A phenylalanine on one of the target's helices sits among charged side chains, at a site that also takes in neighboring strands and loops. The target is a nucleotidyltransferase domain-containing protein, possibly just one domain of it, and the binder is an antibody Fv. All structures and binding effects described here are computed, not measured.

Target sequence: MGAQRVVLFGSAARGNAGLSSDLDLLVVWDTPLDFLERTVEAYRRLQPRVALDLLVYTPAEMERLAGRPFIQRALEEGKVLYES

Starting design: VH: EVQLQQSGPELVQPGASVKISCKTSGYTFTNSYMHWVKQSHGKSLEWIGGISPRRLTTSYKQSFKDKATLTVDKSSSTAYMELNSLTSEDSAVYYCATFDPGYWGQGTLVTVSA VL: DILLTQSPAILSVSPGERVSFSCRASQSVFNALHWFQQRINGSPRLLIEYASVLASGIPSRFSGSGSGTDFTLTINSVESEDIADYYCQQIKAIPVTFGSGTKLEIK

Modelled complex:
């Protein structure tokens, strides 16, 4: 889907995914669409077959959020599934 | 400079309908959801619903599904909200807004009086 | 629906004091939480986006922190023009929801 990076984070990244747990994905995607528009479009393109919680940021947003605790923890604990 | 310019205040009778406009400029209209928010006098903000100008799809808070209708006109970069069957409980200021980034209109006062 | 609980309802402080506003979400919103200021007779004005990023044109005395369910807006040294209502908002899930607000008063 043209993403620059996909990172699995949260309980699944720590190996603790249960039956009721969603997979948490952080997606970096260079798009002019706002948060909701790009989230909806990401779900439409992925058509996930499992419970999936997407958090989609642009590269510019990732730069602005660099070093913030949430993003830093997600990247530190996460597994990079894709990187261009 | 981004602007969300709403239509002027409305004084209406119970049972009437009102259509509020929100003309946008300074950003690409189809890149952002357009949201509508109600603020009753002295009360907190309440989300009514949103519309994707790109896909022409709408989402509503359940309590507003039969009250509000959201539309857009892409050619004029204008969003609309129609409120039907007005009662005194609908008297409020209504805002149009984007939320990422957060740009807000100036608000439209709707007053429903007997 | 994700409930946002703001506390306290009213903060009363002197100019120059540090003040903090609390917002608690009923479930995780990750960092998808914004803070707004609304002065009397004004429209909401974005202060902080994504929990911690200062919006364009907002003075550096404002800052935000937190993620998941607990969030804080801080004014490091309150000025008289900061008299307003402050709201948190989550955009993680539809319906989008707001906190009930905290009123800042200056003594």
């Amino acid at each position: 889907m043209g993403a620059q990076r996909v990172v699995l984070f949260g309980s699944a990244a720590r190996g603790n995914a249960g039956l009721s747990s969603d997979l948490d994905l952080l997606v970096v995607w260079d798009t002019p669409l706002d948060f909701l528009e790009r989230t909806v479009e990401a779900y439409r393109r992925l058509q996930p077959r499992v419970a999936l919680d997407l958090l989609v940021y642009t590269p510019a947003e990732m730069e602005r959020l660099a070093g913030r605790p949430f993003i830093q923890r997600a990247l530190e604990e996460g597994k990079v599934l894709y990187e261009s | 400079e981004v602007q969300l310019q709403q239509s002027g205040p409305e004084l209406v009778q119970p049972g009437a309908s009102v259509k509020i406009s929100c003309k946008t400029s300074g950003y690409t209209f189809t890149n952002s959801y357009m949201h509508w928010v109600k603020q009753s006098h002295g009360k907190s903000l309440e989300w009514i619903g949103g519309i994707s100008p790109r896909r022409l799809t709408t989402s509503y808070k359940q309590s507003f599904k039969d009250k509000a209708t959201l539309t857009v006109d892409k050619s004029s970069s204008t969003a609309y909200m129609e409120l039907n069957s007005l009662t005194s409980e609908d008297s409020a200021v209504y805002y149009c807004a984007t939320f990422d980034p957060g740009y807000w209109g100036q608000g439209t006062l709707v007053t429903v009086s007997a | 629906d994700i409930l946002l609980t703001q506390s306290p309802a009213i903060l009363s402080v002197s100019p120059g004091e540090r003040v903090s506003f609390s917002c608690r979400a009923s479930q995780s919103v990750f960092n998808a939480l914004h803070w707004f200021q609304q002065r009397i007779n004004g429209s909401p004005r974005l202060l902080i986006e994504y929990a911690s990023v200062l919006a364009s044109g907002i003075p550096s005395r404002f800052s935000g922190s937190g993620s998941g369910t607990d969030f804080t807006l801080t004014i490091n040294s309150v000025e008289s023009e900061d008299i307003a209502d402050y709201y948190c908002q989550q955009i993680k899930a539809i319906p989008v929801t707001f906190g009930s607000g905290t009123k800042l008063e200056i003594k």

H: and L: mark the binder's heavy and light chains, each numbered sequentially rather than by an antibody scheme. Residues without a prefix, such as that phenylalanine, F35, belong to the target.

## Trial 1: H:F99G, L:F30H, L:S52T

With H:F99G, L:F30H and L:S52T together, predicted affinity increases over the starting design. In CDR-L1, L:F30 lies against F9, D24, D53, L55 and F70. Histidine keeps the three hydrophobic partners, loses D24 and hydrogen-bonds to D53. In CDR-L2, L:T52 turns a glancing contact with R68 into a backbone hydrogen bond. In CDR-H3, H:F99 has no steady partner, and glycine only grazes D34.

Nearby, L:Y50 gains a hydrogen bond to R38, while H:D100 loses its salt bridge to that arginine. No single substitution can take the credit, and all three enter the running best.

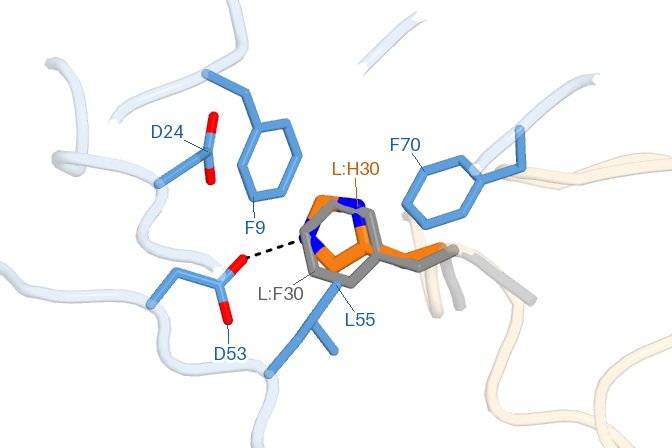
L:F30H is shown with F9, D24, D53, L55 and F70, with the old side chain gray, the new one orange and target residues blue. Only one of the repeated predictions is pictured each time, with dashes for its possible hydrogen bonds; only those that persist from model to model count as bonds in the text.

## Trial 2: H:Y33I, L:H30F, L:L54S

The combination of H:Y33I, L:H30F and L:L54S outperforms the running best in silico. In CDR-H1, isoleucine preserves the tyrosine's backbone hydrogen bond to D34 and its packing against L36 and E37. The restored L:F30 trades the hydrogen bond to D53 for its original contacts. Position L:54 has no steady contact before or after.

Two CDR-H2 arginines also rearrange. H:R54 and H:R55 both gain salt bridges to E37 and move clear of R45 and R44, respectively, while H:R55 leaves E41 and touches V40. Better charge pairing may contribute, though the causes cannot be separated. All three substitutions carry forward.

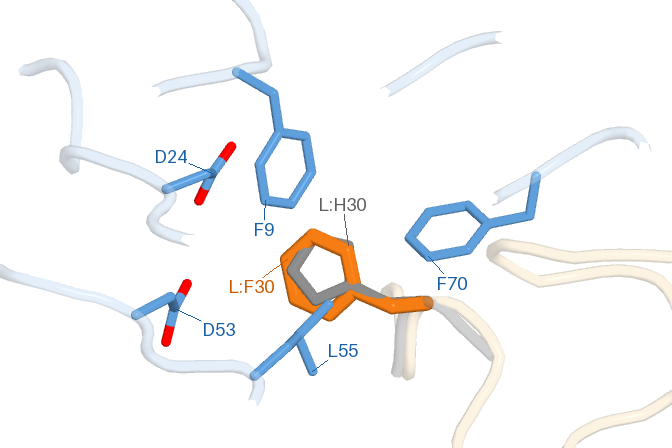
L:H30F is shown with F9, D24, D53, L55 and F70.

## Trial 3: H:N31E, H:S32G, H:D100E

Introducing H:N31E, H:S32G and H:D100E is computed to be unfavorable. H:E31 keeps the asparagine's contact with P32 and its backbone hydrogen bond to D34, but H:G32 loses the serine's hydrogen bond to D34. The longer H:E100 adds a salt bridge to R38 and both packing and a backbone hydrogen bond with F35, while remaining near the like-charged E61.

These added contacts do not explain the decline. Extra negative charge near D34, or glycine's flexibility, might outweigh them. The set is dropped.

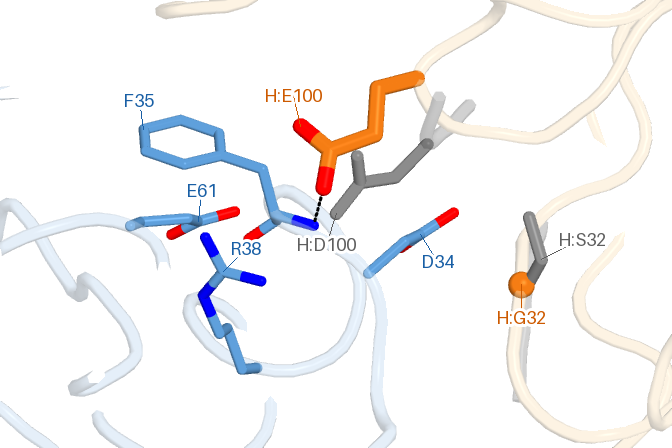
H:D100E and H:S32G are shown with D34, F35, R38 and E61.

## Trial 4: L:N31V

Predicted affinity decreases sharply with L:N31V. This CDR-L1 asparagine hydrogen-bonds to Y57 and rests against both Y57 and F70. The valine variant yields no reliable bound structure, so its contacts are unknown. Valine's side chain cannot hydrogen-bond, and its branching may also strain the loop. The asparagine stays.

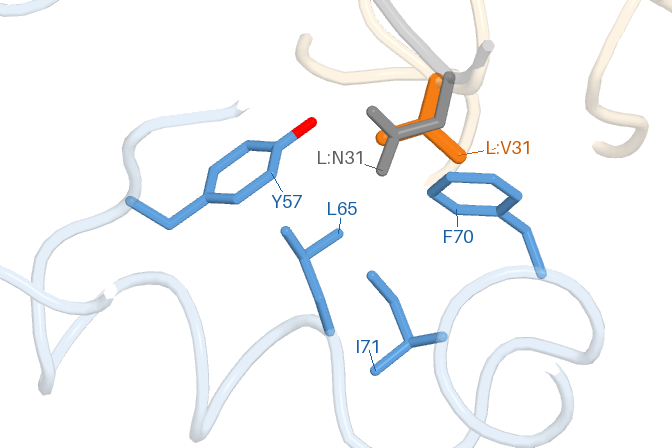
L:N31V is shown with Y57, L65, F70 and I71.

## Trial 5: L:Y50V

L:Y50V is predicted to diminish binding greatly. The CDR-L2 tyrosine lies against F35, Y57 and E61 and hydrogen-bonds to R38 and E61. Valine reaches none of these and touches only L65, while L:N31 loses its packing on Y57 and L:K92 its packing on L55. Valine is probably too short to fill the space, although this substitution removes ring and hydroxyl at once. The tyrosine is retained.

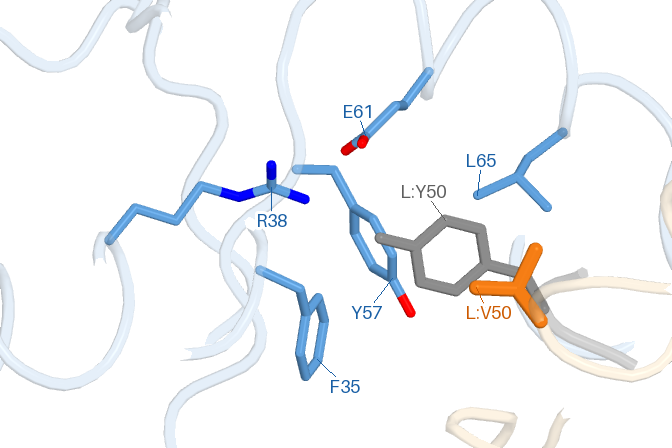
L:Y50V is shown with F35, R38, Y57, E61 and L65.

## Trial 6: L:F30L

The L:F30L variant underperforms in silico. Leucine holds on to L55 and F70 but loses F9, D24 and D53. Elsewhere, the hydrogen bond from H:S32 to D34 and two light-chain packing contacts disappear. A flat ring, whether phenylalanine or the earlier histidine, appears to span this patch better than a branched aliphatic group. The running best is unchanged.

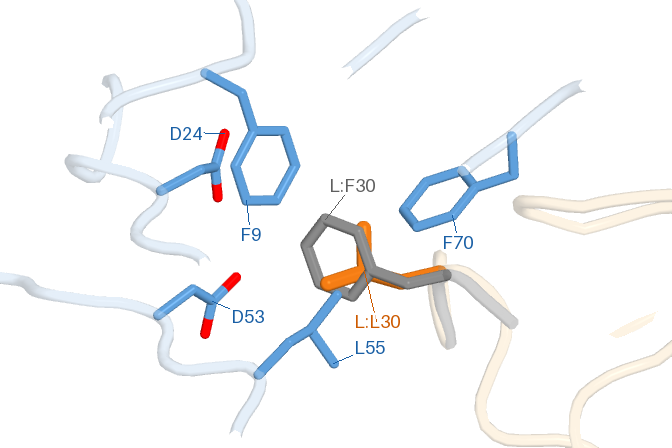
L:F30L is shown with F9, D24, D53, L55 and F70.

## Trial 7: H:N31Y

H:N31Y leaves predicted affinity about the same. Tyrosine keeps the contact with P32 and the backbone hydrogen bond to D34, and additionally touches L33. Because that bond joins two main chains, it plausibly depends little on the side chain. The substitution is not adopted.

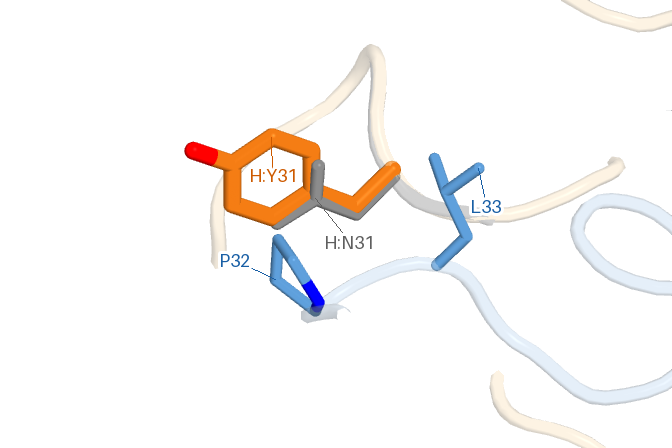
H:N31Y is shown with P32 and L33.

## Trial 8: H:R55Y

For H:R55Y, predicted affinity decreases. The arginine's salt bridge to E37 and contact with V40 give way to a hydrogen bond with E41 and packing against R44. The neighboring H:R54 also loses its salt bridges to E37 and E41. A few contacts form at H:N31 and H:D100, but they seem a poor exchange for charge pairing along this acidic helix face. The arginine remains.

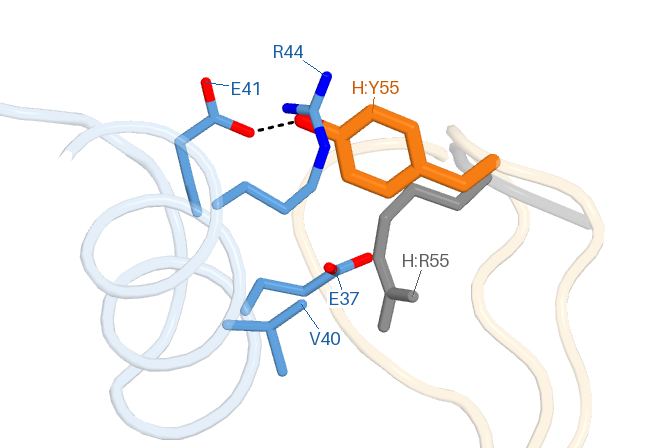
H:R55Y is shown with E37, V40, E41 and R44.

## Trial 9: H:S32R

H:S32R is computed to be roughly neutral. Arginine still lies against D34, but it loses the serine's hydrogen bond and forms no salt bridge. An opposite charge nearby is apparently not enough for a gain, and the serine's bond looks dispensable. The running best keeps serine.

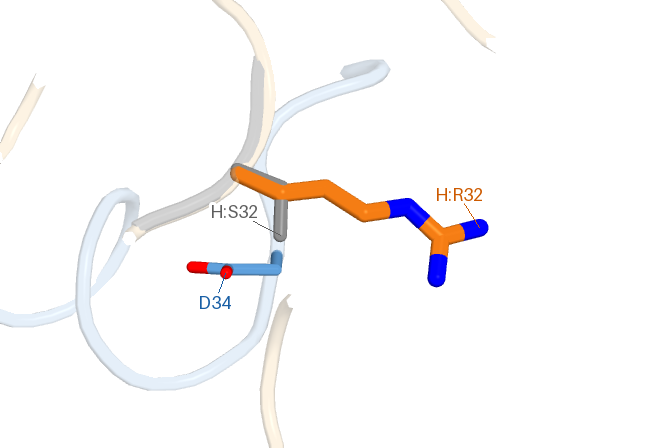
H:S32R is shown with D34.

## Trial 10: L:Y50F

L:Y50F performs on a par with the running best in silico. Phenylalanine preserves the packing against F35, Y57 and E61 while giving up the hydrogen bonds to R38 and E61. Set beside the valine result, this suggests that the ring supplies most of this position's value and the hydroxyl little. Tyrosine is carried on.

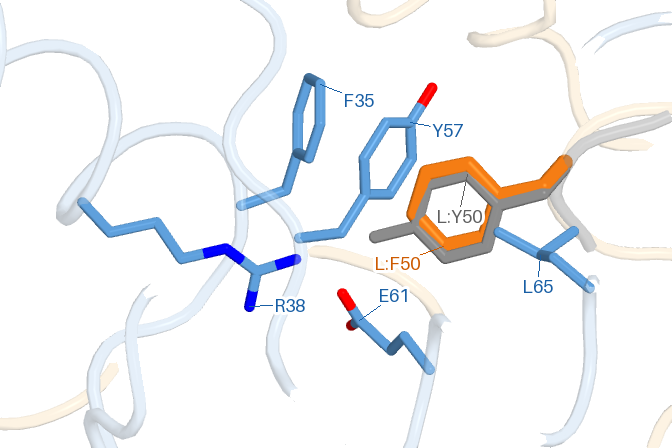
L:Y50F is shown with F35, R38, Y57, E61 and L65.

## Trial 11: H:N31H, H:R55K, L:E49G

Together, H:N31H, H:R55K and L:E49G are computed to be strongly unfavorable. No dependable docking emerges, so only the former contacts offer clues. Glycine removes the salt bridge from framework residue L:E49 to R64. Lysine keeps the charge of H:R55 but may pair differently with E37, and histidine alters a position beside P32 that tolerates tyrosine. The cause is unresolved, and none is kept.

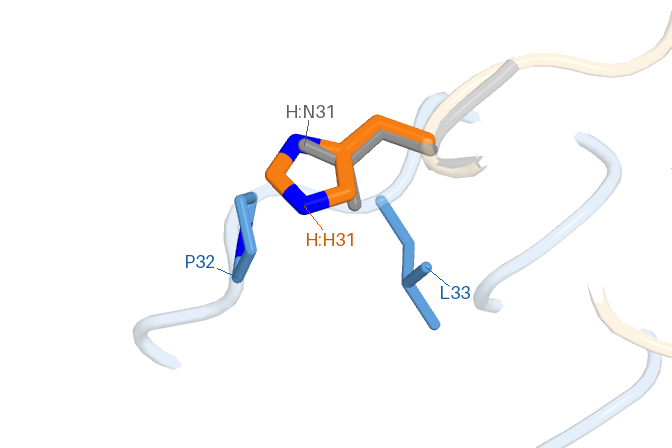
H:N31H is shown with P32 and L33.

## Trial 12: H:R55V, H:D100E, L:F30I

Predicted affinity decreases steeply with H:R55V, H:D100E and L:F30I, and the binder's placement becomes uncertain. Valine cannot form the salt bridge to E37, isoleucine lacks the ring that reaches F9, and glutamate lengthens an acid already near E61. The first two echo the earlier single-substitution losses, though none is isolated here. The set is discarded.

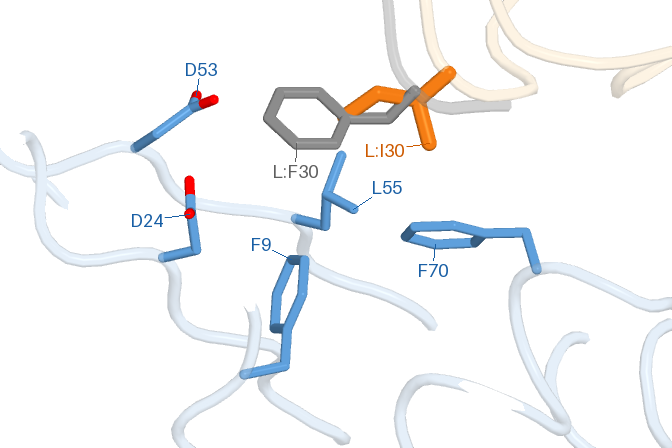
L:F30I is shown with F9, D24, D53, L55 and F70.

## Trial 13: H:S52L, H:R54Y, L:Y50H

The variant with H:S52L, H:R54Y and L:Y50H underperforms badly in silico, with no trustworthy complex to inspect. Leucine removes the hydroxyl that bonds to E37, and tyrosine removes the charge that pairs with E37 and E41. Histidine puts a smaller, more polar ring where L:Y50 meets F35 and Y57. Any of these could contribute, and all are left behind.

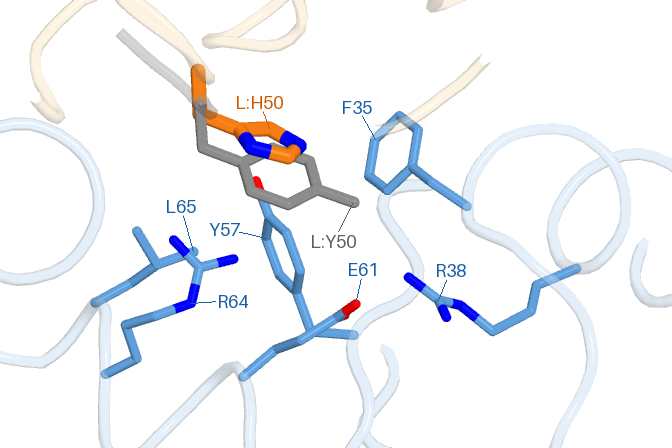
L:Y50H is shown with F35, R38, Y57, E61, R64 and L65.

## Trial 14: H:R55E, L:Y50D, L:V96L

Combining H:R55E, L:Y50D and L:V96L is predicted to diminish binding severely. The model settles on no clear binding mode. In the previous geometry, H:E55 would face E37 and L:D50 would sit near E61 without a ring, so repulsion and lost packing are plausible causes. L:V96, in CDR-L3, only brushes L36, and the effect of enlarging it is unknown. The running best stands.

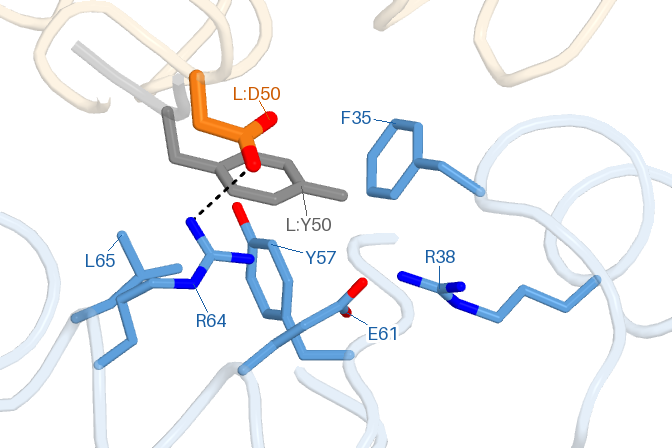
L:Y50D is shown with F35, R38, Y57, E61, R64 and L65.

## Trial 15: H:N31F, H:S52N, L:V53Y

H:N31F, H:S52N and L:V53Y are jointly computed to be highly unfavorable, again without a credible bound structure. Since H:31 accepts tyrosine, phenylalanine seems the least likely cause. Asparagine may not reproduce the serine's hydrogen bond to E37, and tyrosine may be too bulky where L:V53 meets L65. None carries forward.

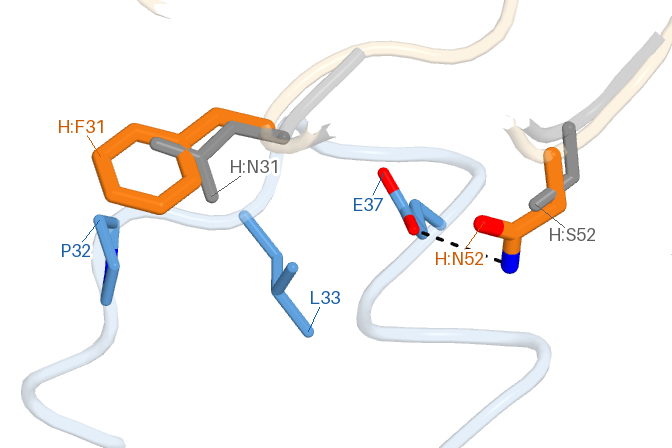
H:N31F and H:S52N are shown with P32, L33 and E37.

## Trial 16: L:A32V

With L:A32V, predicted affinity increases. Both alanine and valine at this CDR-L1 position rest against F35, and no new partner appears. Valine's two extra carbons probably fill the space beside the ring more snugly. The substitution joins the running best.

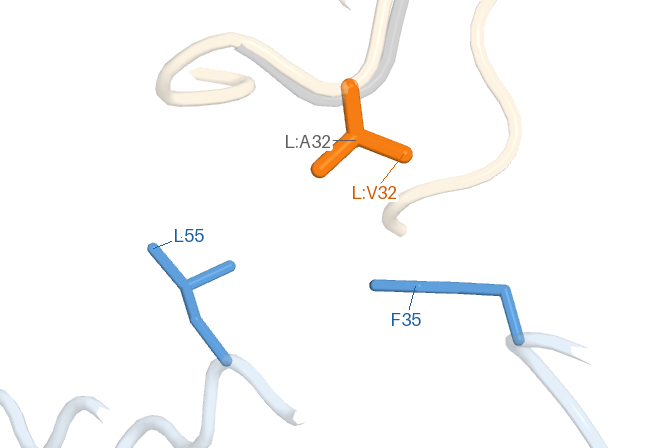
L:A32V is shown with F35 and L55.

## The resulting design

The overall best carries H:Y33I, H:F99G, L:A32V, L:S52T and L:L54S. It far outperforms the starting design in silico, although its modelled interface is only moderately certain.

Final design: VH: EVQLQQSGPELVQPGASVKISCKTSGYTFTNSIMHWVKQSHGKSLEWIGGISPRRLTTSYKQSFKDKATLTVDKSSSTAYMELNSLTSEDSAVYYCATGDPGYWGQGTLVTVSA VL: DILLTQSPAILSVSPGERVSFSCRASQSVFNVLHWFQQRINGSPRLLIEYATVSASGIPSRFSGSGSGTDFTLTINSVESEDIADYYCQQIKAIPVTFGSGTKLEIK

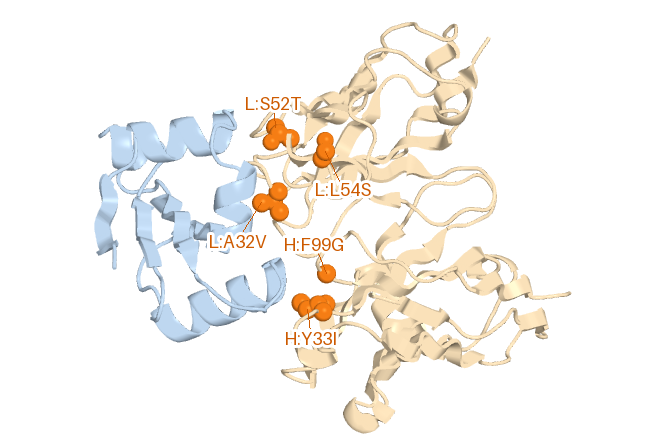
The whole final complex is shown with the target pale blue, the binder pale orange and side chains that differ from the start as orange spheres.

## What this target wants

The predictions favor close hydrophobic packing around F35, with valine at L:32 and a six-membered aromatic ring at L:50, where tyrosine and phenylalanine serve about equally. They also favor a ring at L:30 across F9, L55 and F70, and asparagine at L:31 to hydrogen-bond with Y57.

Along the acidic face at E37 and E41, they favor arginine at H:55. H:R54 and H:S52 support that patch, and L:E49 pairs with R64, but the evidence for these three comes only from combined substitutions. H:31 and H:33 hold D34 through backbone bonds, and H:31 and H:32 each accept a larger side chain without predicted gain.

The changes to avoid are replacing the rings at L:30 or L:50 with aliphatic groups, putting valine at L:31, and removing positive charge opposite E37. Extra contacts alone are no assurance of better predicted binding.